The target is VapC, a tRNA(fMet)-specific endonuclease. The site on it is a mostly helical surface with adjoining loops, where hydrophobic side chains lie among charged ones.

Target sequence: MKTSGDAAFLIDTYAWVEYFIGSKRGEKVKKIIEDENNTILTPECCLAEIKGWAIRENVDFEELYSITRKVSDIRCILTRDWLDAATIRSELRKTKKGFGMMDALIIAQQKRTACKVVSGDPHFEHLKDVIFI

Starting antibody Fv: VH: EVQLVQSGAEVKKPGESLKISCKGSGYSFKWYSIAWVRQMPGKGLEWMGMINILLDTTRYSPSFQGQVTISADKSITTAYLQWSSLKASDTAMYYCARPGYGGFGPLEYWGQGTLVTVSS VL: DIVMTQTPLSSPVTLGQPASISCRSSQSLRYMLTPNFLSWLQQRPGQPPRLLIYKASNRFSGVPDRFSGSGAGTDFTLKISRVEAEDVGVYYCMQTLRTPHTFGGGTKVEIK

Co-folded model of the target and the binder:
């Protein structure tokens, strides 16, 4: 078991893609993933988005999926998460035009699991408990 | 500093087995793949295959599938390339190389090479 | 398999003059928003290869700025702005978009 000082991180689609393509932003993700004291979580909905990216970019998804499963815990989406996401999206759209349901879903899951989101999506910039890359 | 140190030169006869090694240091071995590259005398570079250490999976170029075995031992941070039965045509320089992280990294660091000579 | 074709096969160059090496891939190494997964390697006589350029145009750590890469999709170029004696060797392009990863046939740079 990891000791006190451990942190949990929810890695979204943006962050995963930056990691896979080896970008400078991806180096921040790499450091978080490689720290064995960290708990790494992947929202289940992000798997669909990563696969969508792989299809559009003509990239082999199978190995990337294997990496994701090896280094992180894939977290199921609950009905509660969808319902909470609707509330979160409604509130955030008051100040963040175009805030999407998928982003709100990630926040709902982050709140339920009490972790930090790792993302480079501008919609997440300046939000609480976000590691903006 | 990242270093890949390969085992020494080998002189073998056709039909003999051989296992050459590539020891990585200066980085966290399990998070990177190791690729093997052949260079026949006077010829260019050929990608033989790669082991993903994290996943413990291998991929081979079709030209080398079934001809060699790539493996690794994480406990001693070493990757291996082996033949069950060498042929004279296996005479070449063999390099190991470490790709960058992710799925698409370039071959960032290279071993010094292992010369394998197979003569009848 | 993605075939990588390099030209010229040999590039004799006067010291201090530029050199230019071309590499063409049989398939695009970029799709929409992804980087071009094309790298350039240098192999000096009697030495292992070393990485010069990755993602078509980025210099690897410790590589002199006289080396530059350009291109996208299927057509790529390595330029040496002023060739020095230590630049003698064989240069290879390599793609890492798809396995098997593949090399170009090499271009020998030599001083004439």
């Amino acid at each position: 078991m990891k000791t006190s000082g451990d942190a949990a991180f929810l890695i979204d689609t943006y962050a995963w893609v930056e990691y896979f393509i080896g970008s400078k932003r991806g180096e921040k993700v790499k450091k978080i993933i490689e720290d064995e004291n960290n708990t790494i979580l992947t929202p289940e909905c992000c798997l669909a988005e990563i696969k969508g990216w792989a299809i559009r970019e003509n990239v082999d998804f199978e190995e990337l999926y294997s990496i994701t499963r090896k280094v992180s815990d894939i977290r199921c989406i609950l009905t509660r998460d969808w319902l909470d996401a609707a509330t979160i999206r409604s509130e955030l759209r008051k100040t963040k035009k175009g805030f999407g349901m998928m982003d709100a879903l990630i926040i709902a899951q982050q709140k339920r699991t009490a972790c930090k989101v790792v993302s480079g999506d501008p919609h997440f910039e300046h939000l609480k408990d976000v590691i903006f890359i | 500093e990242v270093q890949l140190v390969q085992s020494g030169a080998e002189v073998k006869k056709p039909g003999e087995s051989l296992k050459i090694s590539c020891k990585g240091s200066g980085y966290s071995f399990k998070w990177y793949s190791i690729a093997w590259v052949r260079q026949m005398p006077g010829k260019g570079l050929e990608w033989m295959g790669m082991i993903n250490i994290l996943l413990d999976t291998t991929r081979y170029s079709p030209s080398f599938q079934g001809q060699v075995t790539i493996s690794a031992d994480k406990s001693i941070t070493t990757a291996y390339l082996q033949w069950s039965s060498l042929k004279a045509s296996d005479t070449a320089m063999y390099y190991c190389a470490r790709p960058g992280y992710g799925g698409f990294g370039p071959l960032e660091y290279w071993g010094q090479g292992t010369l394998v000579t197979v003569s009848s | 398999d993605i075939v990588m074709t390099q030209t010229p096969l040999s590039s004799p160059v006067t010291l201090g003059q530029p050199a230019s090496i071309s590499c063409r891939s049989s398939q695009s190494l970029r799709y929409m928003l992804t980087p071009n997964f094309l790298s350039w390697l240098q192999q000096r006589p009697g030495q292992p290869p070393r990485l010069l350029i990755y993602k078509a145009s980025n210099r690897f750590s410790g590589v002199p700025d006289r080396f530059s890469g350009s291109g996208a999709g299927t057509d790529f170029t390595l330029k040496i702005s002023r060739v020095e004696a230590e630049d003698v060797g064989v240069y290879y392009c390599m793609q890492t978009l798809r396995t098997p990863h593949t090399f170009g046939g090499g271009t020998k740079v030599e001083i004439k």

HC and LC mark the binder's heavy and light chains, and numbering runs sequentially along each chain rather than by an antibody scheme. All structures and outcomes here were computed, with each mutant ranked on its modelled interface and none assayed.

The first mutant was HC Y101→R in CDR-H3. The tyrosine lay against target Y19, G22, G26, E27 and K30 and hydrogen-bonded to the backbone of S23 and E27. Predicted affinity decreased sharply. The complex could not be modelled reliably, so there were no new contacts to inspect, but a flexible, charged arginine was probably a poor substitute for a closely fitted ring.

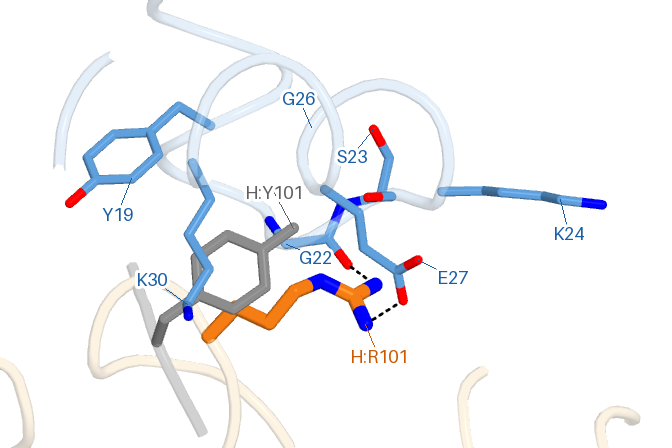
HC Y101→R, with the old side chain in gray, the new one in orange, and target residues including Y19, S23, E27 and K30 in blue. Here and below, any dashes link polar atoms that lie close in one sampled model; some don't hold up in repeat predictions, and the text doesn't count them.

LC Y31→L replaced a CDR-L1 tyrosine that rested on target E57 and N58. Predicted binding was essentially unchanged, and the starting design remained the current lead. Leucine settled against target W53 and E57, while LC T34 left those residues for target I21. The loop seemed to trade one set of contacts for another of similar worth.

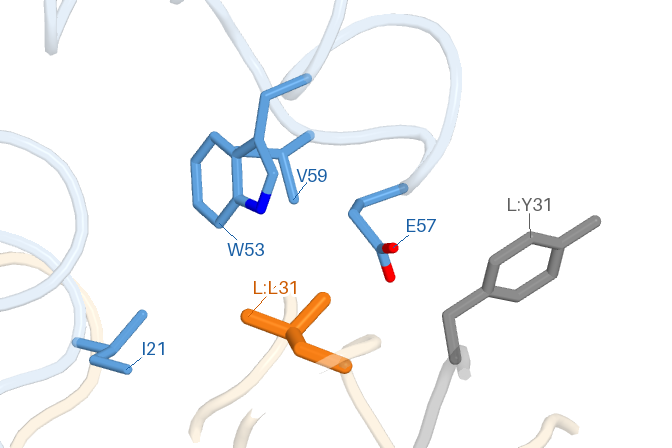
LC Y31→L near target I21, W53, E57 and V59, with the old binder overlaid on the new pose.

HC G102→N added a side chain to a CDR-H3 glycine that only grazed target Y19 and F20. The result was a large predicted loss. Asparagine hydrogen-bonded to the backbone of both, but neighboring HC Y101, though gaining a bond to target Y19, lost its bonds to S23 and E27 and its packing on G26. Glycine likely allowed that tyrosine to seat properly.

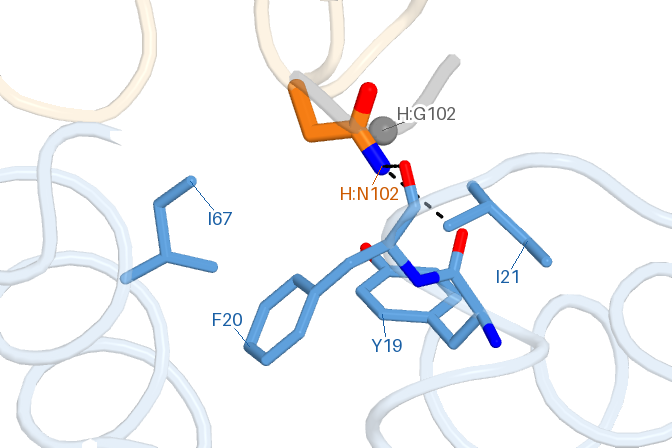
HC G102→N beside target Y19, F20, I21 and I67.

In CDR-L1, LC P35→Y changed a proline that sat against target I21. This mutant was inferior by the score. Tyrosine still touched I21, but LC T34 lost target W53 and E57, and LC Y31 shifted from target N58 to I21 and W53. The large ring may have forced a less favorable arrangement on the loop.

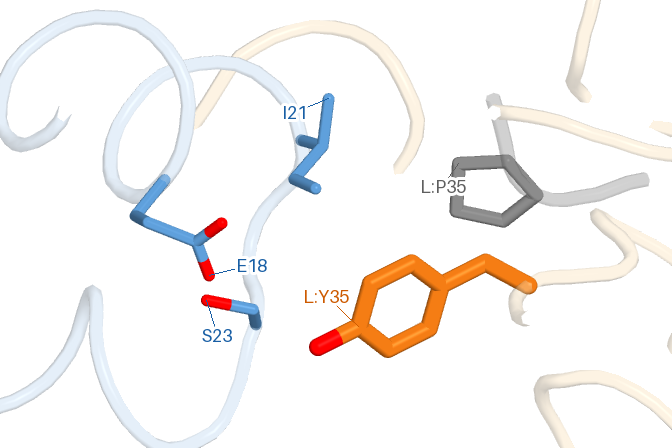
LC P35→Y with target E18, I21 and S23.

The next mutant combined HC L55→N in CDR-H2 with LC Y31→R and LC L33→I in CDR-L1. HC L55 had packed against target S66, I67 and K70, LC Y31 had touched target E57 and N58, and the LC L33 backbone had hydrogen-bonded to E57. Predicted binding was reduced. Asparagine kept only S66, adding a hydrogen bond there, arginine kept only E57, and isoleucine merely brushed target W53 and E57. Losing the hydrophobic contact at HC 55 was a plausible cost, though the three effects could not be separated.

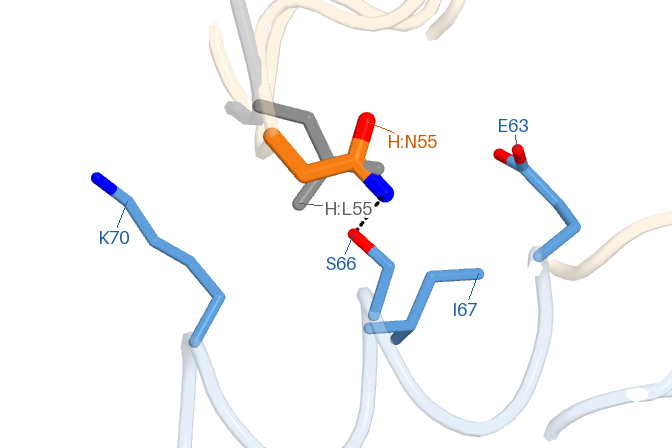
HC L55→N with target E63, S66, I67 and K70.

LC T34→Y enlarged a CDR-L1 threonine in contact with target W53 and E57. The predicted effect was negative. Tyrosine lay instead on target V17, E18 and I21 and hydrogen-bonded to E18, while LC Y31 lost target N58. The new contacts apparently did not repay the cost of fitting a ring into this loop.

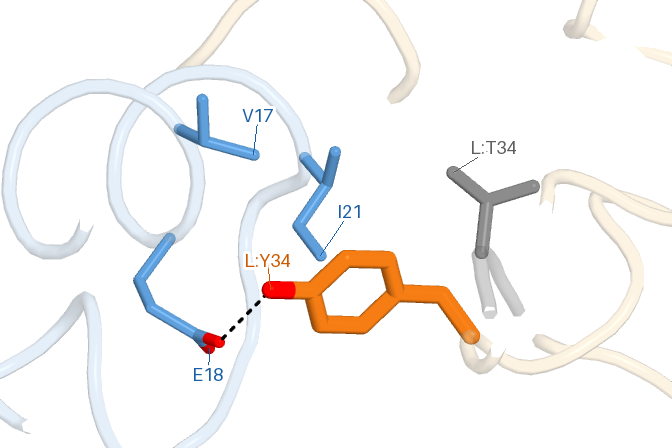
LC T34→Y near target V17, E18 and I21, with the old binder overlaid on the new pose.

HC R59→K, LC Y31→L and LC T99→K were then made together, still on the starting design. HC R59 in CDR-H2 had formed salt bridges with target D60 and E63, LC Y31 had rested on target E57 and N58, and LC T99 in CDR-L3 had no lasting contact. Predicted affinity increased, and this mutant became the current lead.

LC K99 now formed a salt bridge with target E63, whereas HC K59 had no stable partner and HC N52 lost its hydrogen bond to E63. LC L31 took over target W53 and E57 from LC T34, LC M32 gained W53, and LC R98 bonded to the E57 backbone. Since the leucine alone had been neutral, the new salt bridge was an attractive explanation, but LC T99→K was not tested by itself.

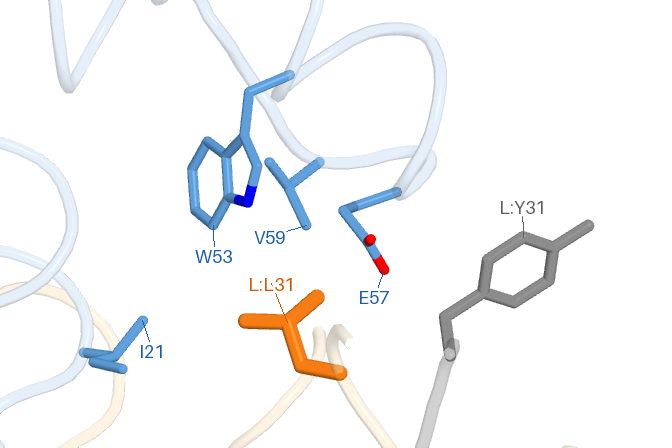
LC Y31→L among target I21, W53, E57 and V59, with the old binder superimposed on the new pose.

HC Y32→H altered a CDR-H1 tyrosine that hydrogen-bonded to target K30. The mutant came out about level with the current lead and was not kept. Histidine made only faint contact with K30, suggesting that the bond was worth little, as is common when water can take its place.

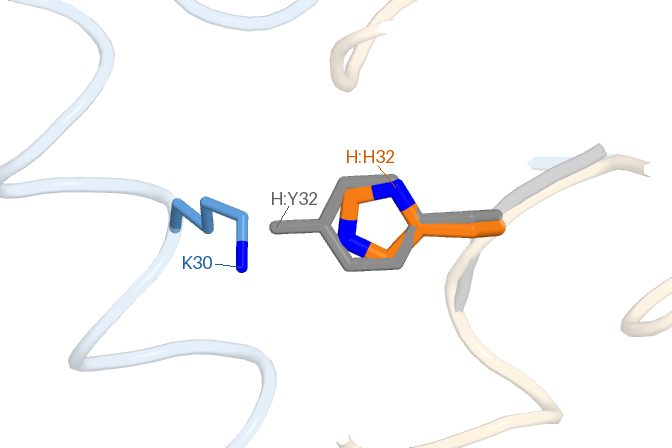
HC Y32→H next to target K30.

LC P35→I replaced the CDR-L1 proline, which in the current lead only skimmed target I21. This gave a predicted gain, and the edit was carried forward. Isoleucine hardly touched I21 either, so its own contacts did not explain the result. LC M32, however, now packed against that target residue. Perhaps removing proline's backbone constraint, without tyrosine's bulk, let the loop settle more closely.

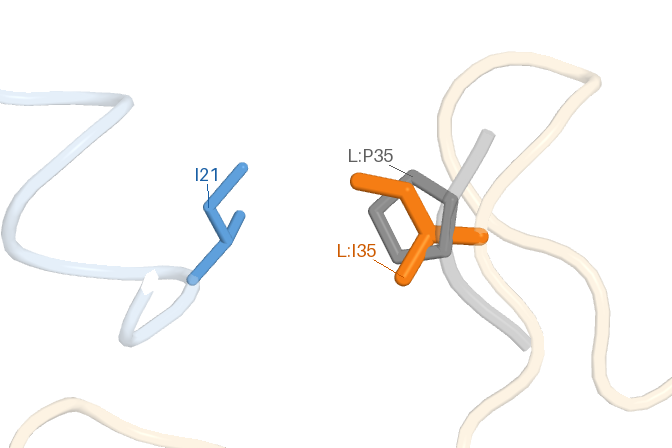
LC P35→I next to target I21.

HC K59→R restored the original arginine in CDR-H2, where lysine had no persistent target contact. Predicted affinity held steady, so lysine stayed. Arginine regained the salt bridge to target D60 but not the one to E63, which was paired with LC K99. The D60 pairing seemed to add little on its own.

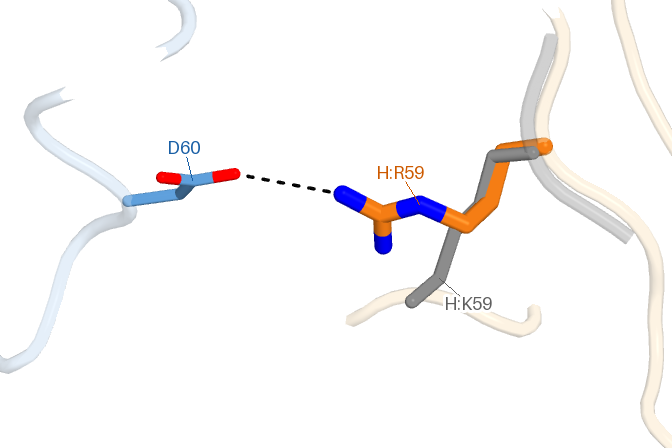
HC K59→R with target D60.

HC G103→I changed a CDR-H3 glycine whose backbone hydrogen-bonded to the backbone of target F20. Predicted binding was improved, making this the current lead. Isoleucine preserved that bond and added packing against target E63 and L64, although HC F104 lost its contact with F20. The side chain probably filled space that glycine had left empty, burying more nonpolar surface.

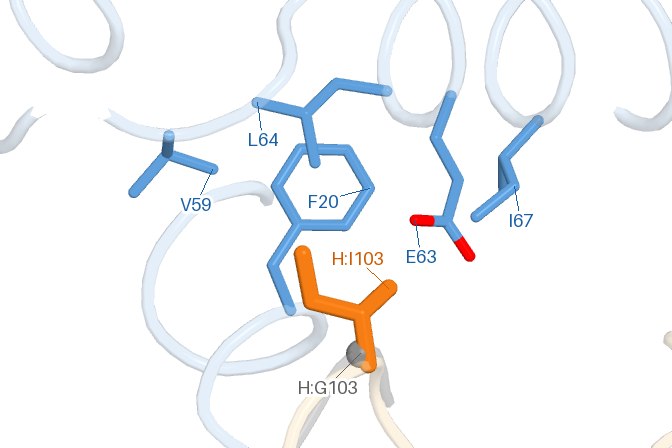
HC G103→I among target F20, V59, E63, L64 and I67.

HC I103→V trimmed one carbon from that isoleucine, with its backbone bond to target F20 and its packing on E63 and L64. The predicted effect was neutral, and isoleucine was retained. Valine kept all those contacts and also leaned on F20, so either branched aliphatic residue appeared able to fill the space.

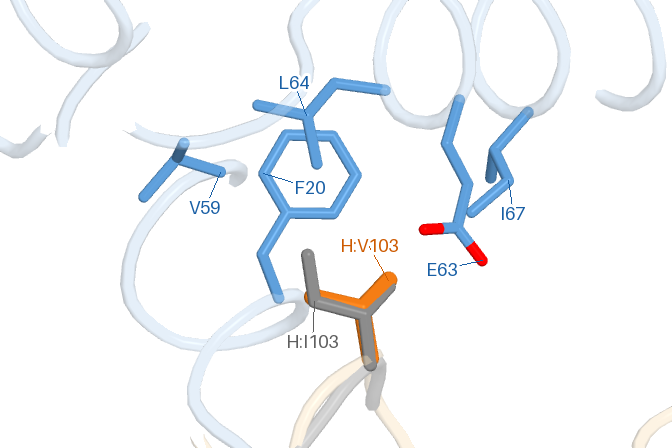
HC I103→V among target F20, V59, E63, L64 and I67.

HC I53→L swapped isomers at a CDR-H2 position with no regular target contact. There was no appreciable predicted gain or loss, and the edit was dropped. Leucine also stayed clear of the target, though adjacent HC L54 picked up target I67. A conservative change outside the contact surface presumably had little to act on.

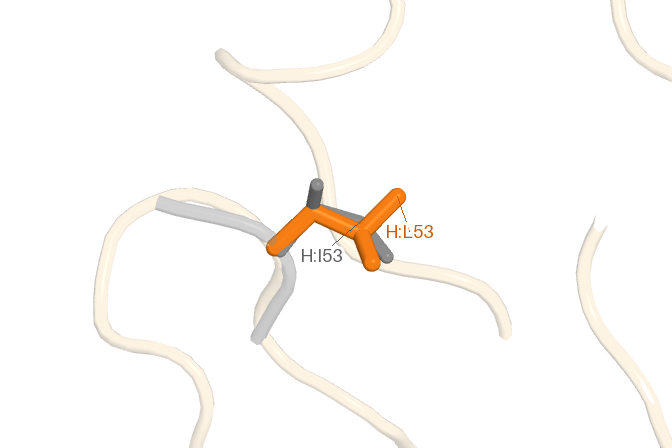
HC I53→L, with no target residue near enough to be drawn.

Another mutant joined HC N52→K and HC L54→W in CDR-H2 with LC M32→Y in CDR-L1. The asparagine had lightly touched target E63, and the leucine had packed against target K70 and V71. The methionine had contacted target V17, I21, W53 and E57, with its backbone bonded to E57. Predicted affinity decreased.

Lysine made a salt bridge with target E63, tryptophan lay on I67 instead of K70 and V71, and tyrosine kept the methionine's contacts except for packing on E57. The bulkier rings may have fitted poorly, and E63 already had a lysine partner, but no single edit could be blamed.

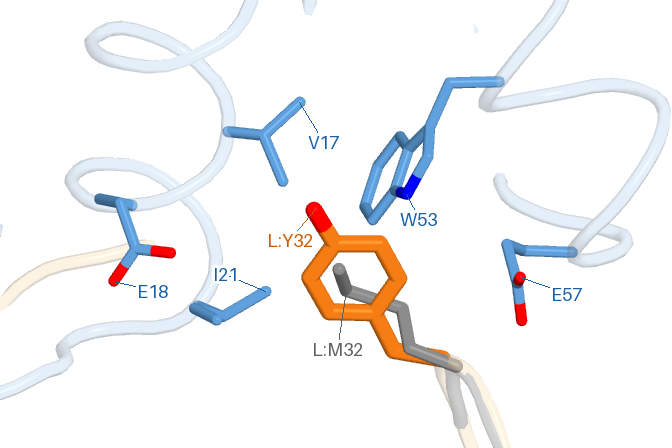
LC M32→Y with target V17, E18, I21, W53 and E57.

The best design overall carried HC R59→K and G103→I together with LC Y31→L, P35→I and T99→K. It was far superior to the start by the score, and its interface was modelled with confidence.

Final sequence: VH: EVQLVQSGAEVKKPGESLKISCKGSGYSFKWYSIAWVRQMPGKGLEWMGMINILLDTTKYSPSFQGQVTISADKSITTAYLQWSSLKASDTAMYYCARPGYGIFGPLEYWGQGTLVTVSS VL: DIVMTQTPLSSPVTLGQPASISCRSSQSLRLMLTINFLSWLQQRPGQPPRLLIYKASNRFSGVPDRFSGSGAGTDFTLKISRVEAEDVGVYYCMQTLRKPHTFGGGTKVEIK

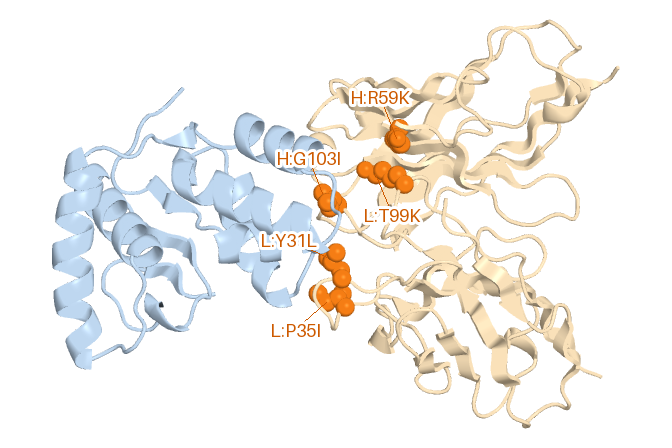
The whole final complex, with the target in pale blue, the binder in pale orange, and side chains that differ from the start as orange spheres.

For this target, the predictions favored a CDR-H3 with tyrosine at HC 101 against the target's Y19 to K30 stretch, glycine at HC 102, and isoleucine or valine at HC 103 against target E63 and L64. In CDR-L1 they favored moderately sized nonpolar residues: LC L31 on target W53 and E57 (tyrosine did about as well when compared alone), LC M32 across target V17, I21, W53 and E57, and isoleucine at LC 35. The best design paired target E63 with LC K99, and covered target S66, I67, K70 and V71 with HC L54 and L55. HC K30, W31 and F104 and LC K55 and R98 also made contacts, but were never varied.

HC 32, 53 and 59 tolerated conservative edits. The predictions argued most strongly against arginine at HC 101 and asparagine at HC 102, and also against tyrosine at LC 34 or 35 and the combinations that replaced HC L54 or L55. They did not reward a new hydrogen bond or salt bridge that came at the expense of existing packing.